The target was a DUF503 domain-containing protein from unclassified Candidatus Aminicenantes, possibly a single domain of it. The site combined a stretch of β-strand with a neighboring helix, and the binder was a 113-residue nanobody (VHH).

Target sequence: MVIGLLLLDLHLPYARSLKDKRRELNRIRDRVRKKFNAAYAELDFQETWQRSRIGIVTLNNQRSMVEAQLQAVLRDVEQSFNGETVVADLLYY

Starting binder sequence: DVQLQASGGGSVQAGGSLRLSCVASQNIADFRGLGWYRQVPGSQRERVALIFDGSTIYAGSVEGRFTISRDNAKNSIYLQMNNLKPEDSAVYYCRANSDNFYWGQGTQVTVSS

This is the structural model for those sequences.
């Protein structure tokens, strides 16, 4: 059993309210939940409208499958998120 | 805080090669992840190549053309860029996996068609 964690720092320089941030984060959450076998959470900066840290977690039998899944999530976020995506960490257990 | 200084940029014709270097102020062996990002004026920074625990992750647009490496003895990471294209023109930044928001100055790469 392998558990993978992808930590992303998201920067929303265009956000002018927490409502703007929530809209973008909800779009990411819904895409991740719909397209991938993965869980999503906002982990920090809930009160900050131009920044968020999110966590994506998945598990599988083999490390290579977990790696592929997290890379696919990362690419999807990078392609769909209207903002800057930075990989804060990538961990396997 | 770690400070990372990128260098090695320049102007090159399409199809050419460049090697970027990034020297850290701290021992890079202490960091789980290191990498390169790039930014075209008016656009967001995008991921180019990362190393986390020895595994490498490339953006699709550079896979097969770029190679990231690390040299802990020289406290440096490198980006070998081959078969360069005009769309690779950008400011390139290196980064450690730390909770800092300062990108510092990058190194300019300009690829002429």
């Amino acid at each position: 059993m392998v558990i993978g964690l992808l930590l992303l720092d998201l920067h929303l320089p265009y956000a002018r309210s927490l409502k703007d941030k929530r809209r973008e984060l909800n779009r990411i959450r819904d895409r991740v939940r719909k397209k991938f076998n993965a869980a999503y959470a906002e982990l920090d900066f809930q009160e900050t409208w131009q920044r968020s840290r999110i966590g994506i977690v998945t598990l599988n039998n083999q490390r290579s499958m977990v790696e592929a899944q997290l890379q696919a999530v990362l690419r999807d976020v990078e392609q769909s998120f209207n903002g800057e995506t930075v990989v804060a960490d990538l961990l396997y257990y | 805080d770690v400070q990372l200084q990128a260098s090695g940029g320049g102007s090159v014709q399409a199809g050419g090669s460049l090697r970027l270097s990034c020297v850290a102020s701290q021992n890079i062996a202490d960091f789980r992840g290191l990498g390169w990002y790039r930014q075209v004026p008016g656009s967001q920074r995008e991921r180019v190549a990362l190393i986390f625990d020895g595994s490498t992750i490339y953006a699709g647009s550079v896979e097969g053309r770029f190679t990231i490496s690390r040299d802990n003895a020289k406290n440096s990471i490198y980006l070998q860029m081959n078969n360069l294209k005009p769309e690779d023109s950008a400011v390139y930044y290196c980064r450690a996996n730390s909770d800092n928001f300062y990108w510092g100055q990058g190194t300019q790469v300009t690829v002429s068609s």

All structures and outcomes were computed rather than measured, each effect reflecting how a predicted interface was rated. Residues were numbered sequentially along each chain, not by an antibody scheme.

In the starting model, binder Tyr37, Leu50, Arg95 and Trp103 covered target strand residues Val86 and Val87. Around them, binder Arg32, Arg45 and Arg47 formed salt bridges with target Asp89, Glu84 and Glu78, respectively. This design was the initial running best, and each mutant was built on the running best of the time.

All told, the F52W+S55D mutant was predicted to bind far more weakly than the start. In CDR2, Trp52 kept the phenylalanine's contacts and added hydrogen bonds to target Asp89 and the Leu90 backbone. Binder Asp55 gained a salt bridge to target Arg63 but lay near Glu67, which the serine had only grazed. Charge repulsion or the bulk of the indole may have outweighed the new bonds, and neither change was kept.

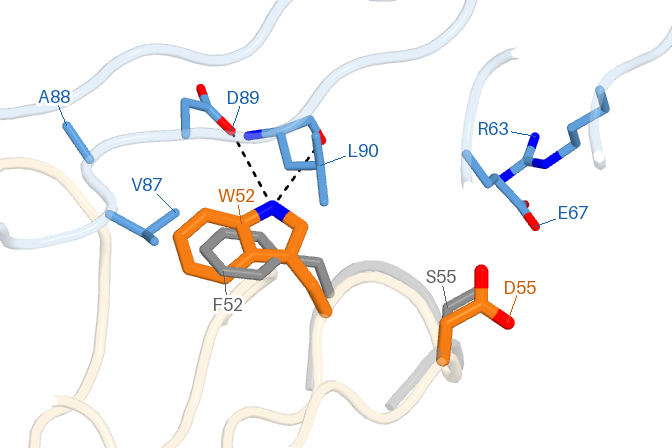
F52W+S55D near target Arg63, Glu67, Asp89 and Leu90, with old side chains in gray, new ones in orange and target residues in blue. In every panel, a dashed line is a polar contact in that particular model; the discussion ignores those that don't recur across predictions.

The G33V+D99Q mutant was expected to show stronger binding than the running best, and replaced it. In CDR1, Val33 rested against target Val87 and Asp89, where glycine had made no lasting contact. In CDR3, Gln99 exchanged a salt bridge with target Arg53 for a hydrogen bond and removed a negative charge near target Asp9. Binder Asp53 and Ser55 also engaged target Arg63 and Glu67, respectively. Added packing, relieved repulsion or both could have contributed.

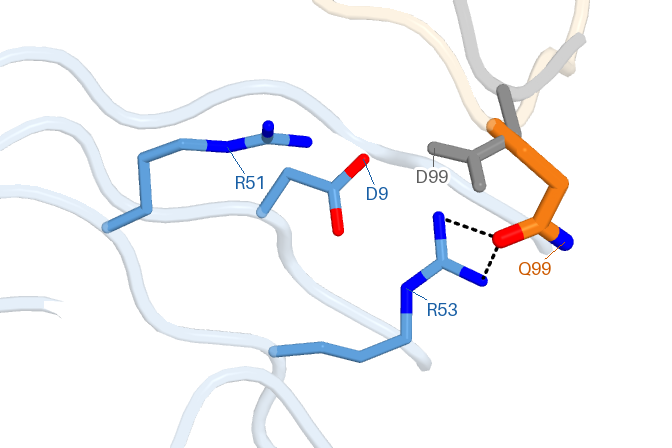
D99Q with target Asp9, Arg51 and Arg53.

Adding F101Y to the binder made essentially no difference to predicted binding, and it was not retained. Either CDR3 ring lay against target Asp9, Phe45 and Arg51. The tyrosine added a hydrogen bond to that arginine, perhaps worth little more than the bonds to water it would replace.

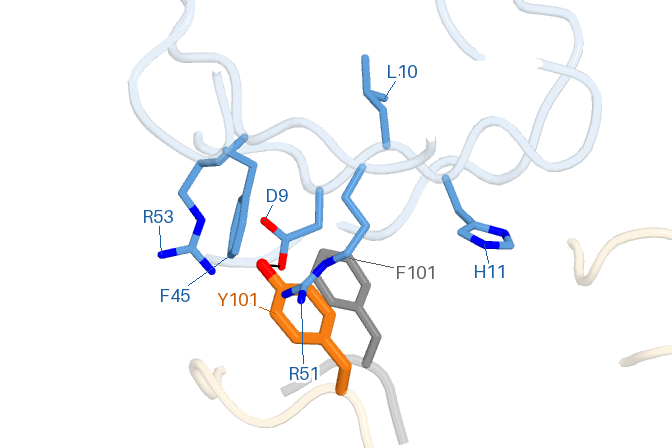
F101Y with target Asp9, Phe45, Arg51 and their neighbors.

For R32K+D53N+I57V+Y58F, the computed binding verdict was strongly unfavorable. Binder Arg32 had paired with target Asp89 and leaned on Leu91, whereas lysine scarcely reached the strand. Neutral Asn53 in CDR2 lost the salt bridge to target Arg63 and met Tyr92 instead. Binder positions 57 and 58 kept their contacts, so the lost ion pairs were the likelier cause. The set was discarded.

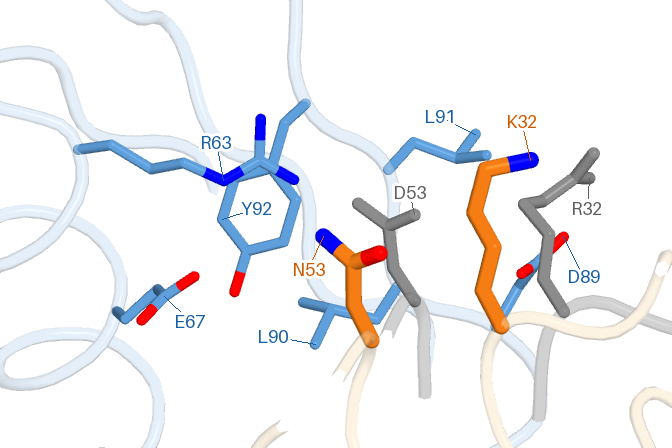
R32K+D53N with target Arg63, Asp89, Leu91 and Tyr92.

Against R32Y+S55D, the running best remained by far the better predicted binder. The mutant could not be placed reliably on the target, so its contacts offered no explanation. Plausibly, tyrosine could not replace the salt bridge from binder Arg32 to target Asp89, while aspartate was repelled by target Glu67, the former hydrogen-bond partner of binder Ser55.

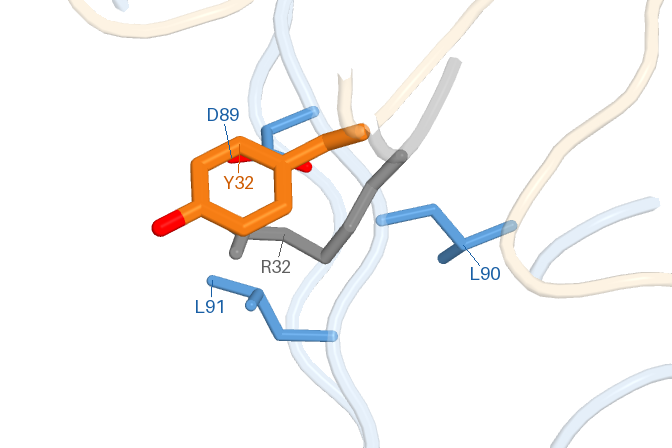
R32Y laid onto the earlier design's pose, with target Asp89, Leu90 and Leu91.

Overall, the L50Y+R95T mutant bound far more weakly in the model and was set aside. Tyr50 in CDR2 preserved the leucine's contact with target Val87 and added a hydrogen bond to its backbone. In CDR3, however, the short Thr95 lost the arginine's packing against target Val86. Uncovering that valine may have been costly, although crowding by the tyrosine could not be excluded.

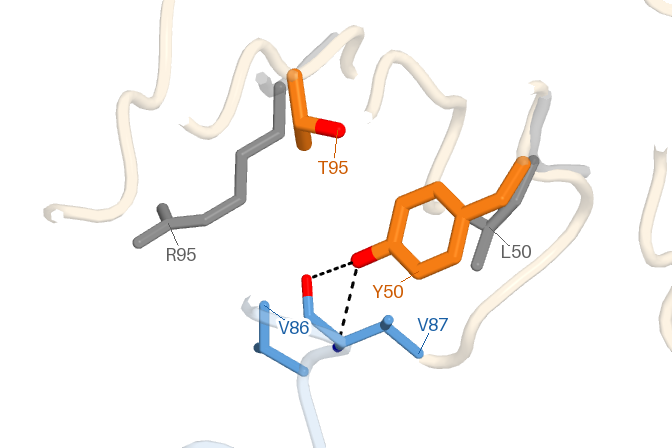
L50Y+R95T with target Val86 and Val87.

The D30G mutant was expected to bind on par with the running best, which stayed in place. Neither residue at this CDR1 position made persistent contact with the target, consistent with a side chain outside the interface.

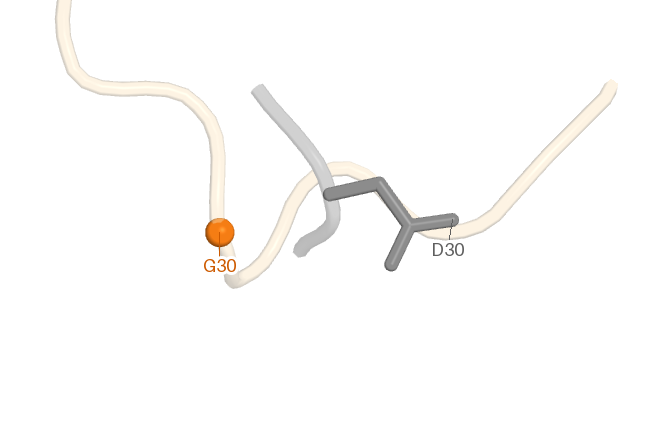
D30G, with no target residue near enough to be drawn.

Introducing D53S+S55Q+Y58F+N97L was predicted to weaken binding, and the changes were dropped. In CDR2, Ser53 gave up the salt bridge to target Arg63, Gln55 the hydrogen bond to target Glu67, and Phe58 a backbone hydrogen bond to target Arg75. In CDR3, Leu97 lost the asparagine's faint contact with the strand. The loosened polar hold on the helix probably mattered more than a new bond from binder Ser98 to target Asp9.

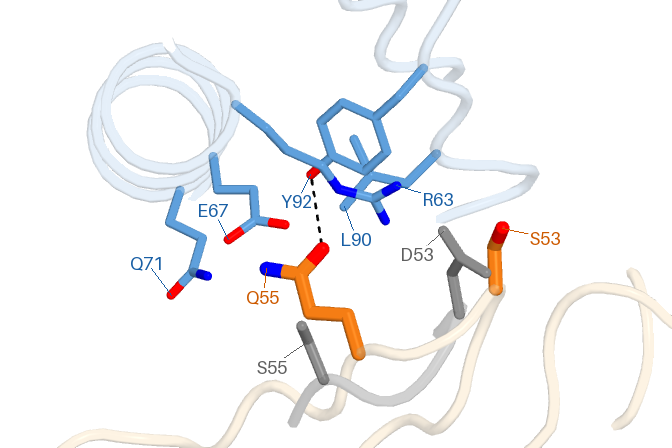
D53S+S55Q with target Arg63, Glu67, Gln71, Leu90 and Tyr92.

For Y58A, the modelled binding verdict was neutral, and tyrosine was retained. Binder Tyr58 had bonded to target Arg75 through its backbone, and alanine merely brushed that residue. Neither the ring nor that bond appeared to contribute much.

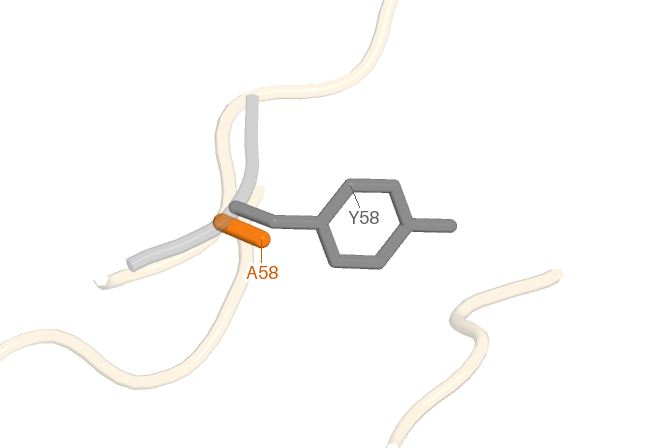
Y58A, shown without target residues because none lay close enough.

With D30G+F52L+Q99R+F101G, the running best was outperformed in predicted binding, and the whole set was carried forward. Binder Leu52 kept the hydrophobic contact with target Leu90 but not the phenylalanine's contact with Glu67. Binder Arg99 bonded through its backbone to target Arg51, while its charge lay near target Arg53, the glutamine's former partner. Binder Gly101 shed the ring's packing, and Gly30 remained out of contact. These contacts did not readily explain the gain; a more flexible CDR3 or a better fit of leucine was possible.

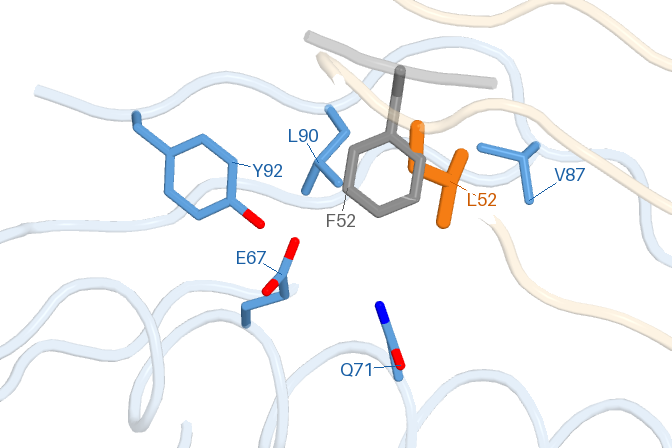
F52L with target Glu67, Val87, Leu90 and nearby residues.

All told, the N97S mutant was predicted to bind more strongly and became the running best. In CDR3, Asn97 had hydrogen-bonded to target Asp89, whereas serine bonded to the backbone of target Ala88. Binder Arg95 also gained a bond to the target Val87 backbone, and the backbone of binder Arg99 reached target Arg53. Because this change stood alone, the gain belonged to it; the shorter side chain probably let the loop settle closer to the strand.

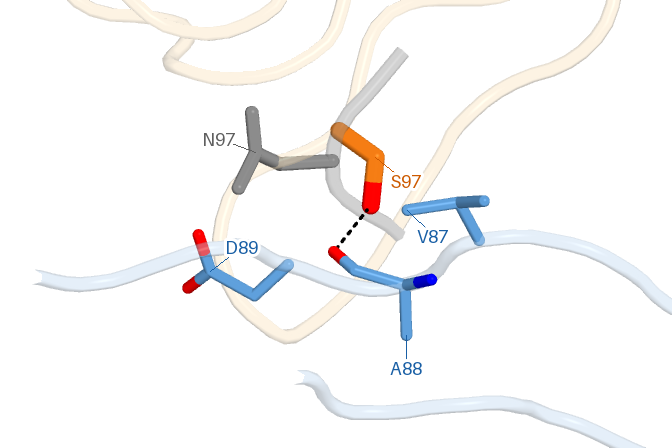
N97S with target Val87, Ala88 and Asp89.

The A29S+V33P+D53S+R99D mutant was expected to show weaker binding than the running best and was not adopted. The pose shifted, and binder Arg32 lost its salt bridge to target Asp89. Binder Pro33 met target Ala88 instead of Val87 and Asp89, binder Ser53 left target Arg63 for Asp89 and Leu91, and binder position 29 stayed clear of the interface. Binder Asp99 traded backbone hydrogen bonds for salt bridges with target Arg51 and Arg53, close to the like-charged Asp9. The new ion pairs apparently did not repay the disturbance along the strand.

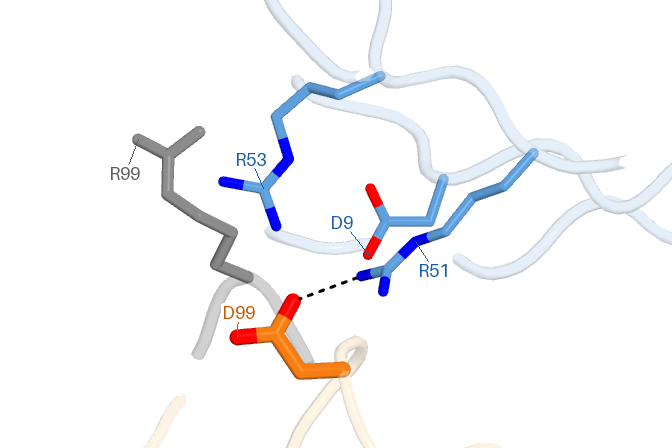
R99D with target Asp9, Arg51 and Arg53, the old binder laid onto the new pose.

Adding L52R+S55T+I57L+R99K made computed binding much weaker, leaving the running best unchanged. Binder Arg52 stayed against target Leu90 and gained a salt bridge to Asp89, while binder Leu57 still touched target Gln71. However, binder Thr55 lost the hydrogen bond to target Glu67, and binder Lys99 kept none of the arginine's backbone bonds. A long, charged residue at position 52 may have unsettled its neighbors, since binder Arg32 and Val33 also lost packing, but no change was isolated.

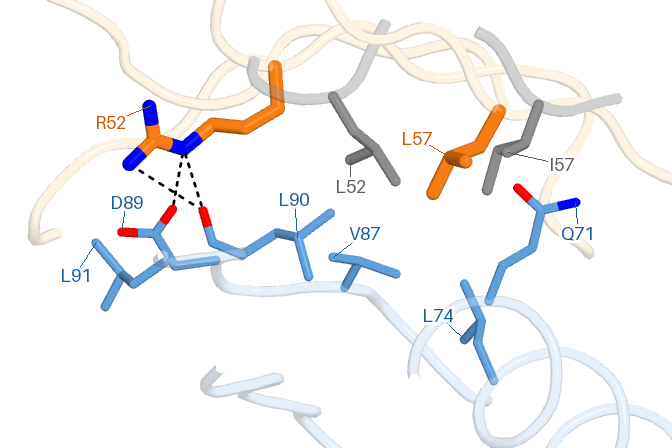
L52R+I57L with target Gln71, Asp89, Leu90 and surrounding residues.

For D53E+R99P, the predicted binding verdict was neutral, and neither change was kept. Binder Glu53 retained the backbone bond to target Arg63 without the salt bridge. Binder Pro99, lacking an amide hydrogen, lost the backbone bonds to target Ala88 and Asp89 but nestled against both and Leu7, and still bonded to target Arg53. Packing may have compensated for the missing polar contacts.

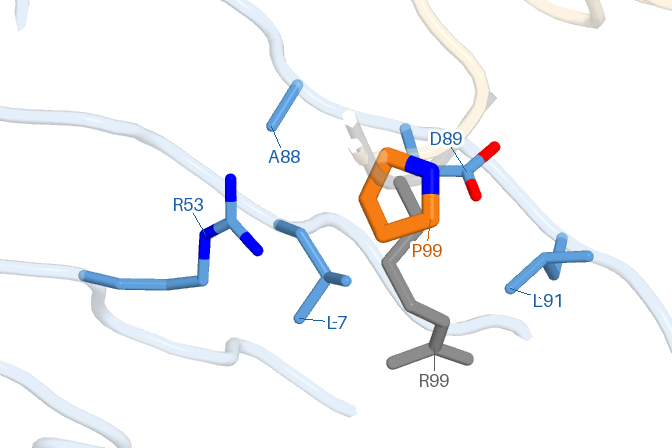
R99P with target Leu7, Arg53, Ala88, Asp89 and Leu91.

When R95K+S97F was introduced, the running best remained much the better binder in the model. Binder Lys95 only skimmed target Val86 and lost the bond to the Val87 backbone. Binder Phe97 pressed against target Ala88 and Asp89 in place of the serine's hydrogen bond, and the backbone bonds of binder Arg99 disappeared. The large ring may have wedged CDR3 off the strand, with lysine anchoring it less well.

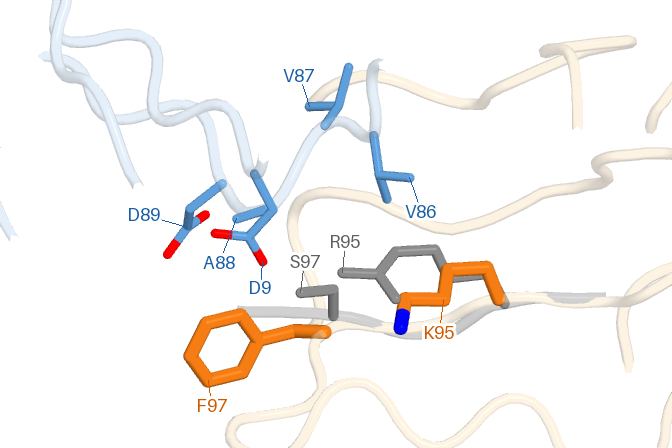
R95K+S97F with target Asp9 and Val86 through Asp89.

On balance, the I57T mutant was predicted to bind no differently, and isoleucine stayed. The smaller, polar threonine in CDR2 loosened the contact with target Gln71, suggesting that this packing contributed little.

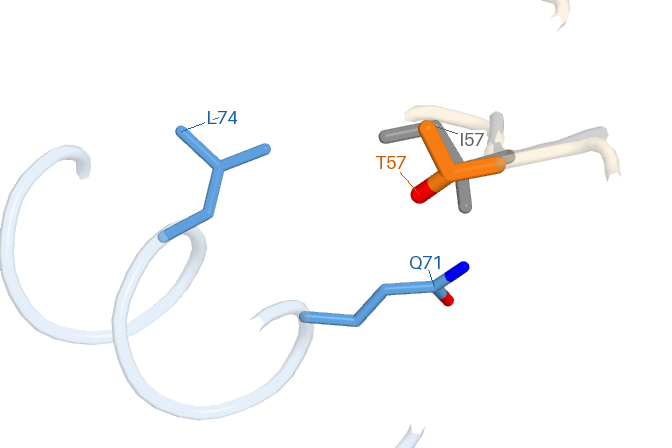
I57T with target Gln71 and Leu74.

The best design overall was the one obtained with N97S, which differed from the start by D30G+G33V+F52L+N97S+D99R+F101G. It was predicted to bind far better than the start, with a confidently modelled interface.

Final binder sequence: DVQLQASGGGSVQAGGSLRLSCVASQNIAGFRVLGWYRQVPGSQRERVALILDGSTIYAGSVEGRFTISRDNAKNSIYLQMNNLKPEDSAVYYCRASSRNGYWGQGTQVTVSS

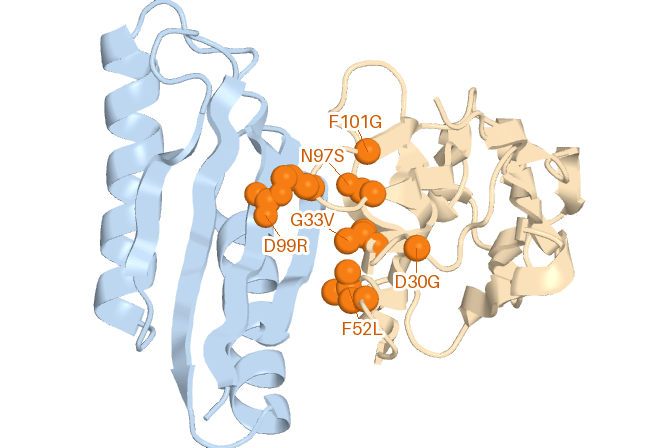
The final complex, with the target in pale blue, the binder in pale orange and side chains differing from the start as orange spheres.

Taken together, the predictions favored a binder that lay closely along target Glu84 to Leu91, covering its hydrophobic side chains and bonding to its backbone. Binder Val33, Tyr37, Leu50, Leu52, Arg95 and Trp103 supplied the cover, while a small hydrogen-bonding residue at position 97 had the clearest individual support. Binder position 99 worked through its backbone and accepted proline alongside D53E. Around this core, binder Arg32, Arg45 and Arg47 matched target carboxylates, and binder Asp53 and Ser55 held the helix at target Arg63 and Glu67. The framework contacts were never varied, whereas binder positions 30, 57, 58 and 101 tolerated the single changes tried.

The predictions disfavored mutants that replaced binder Arg32 or Arg95, put aspartate at position 55 beside target Glu67, placed tryptophan or arginine at position 52, or brought a large hydrophobic residue to position 97. Each of these came with other changes, so individual blame remained uncertain. Extra salt bridges or hydrogen bonds did not by themselves improve predicted binding, and the favored designs preserved a close fit along the strand.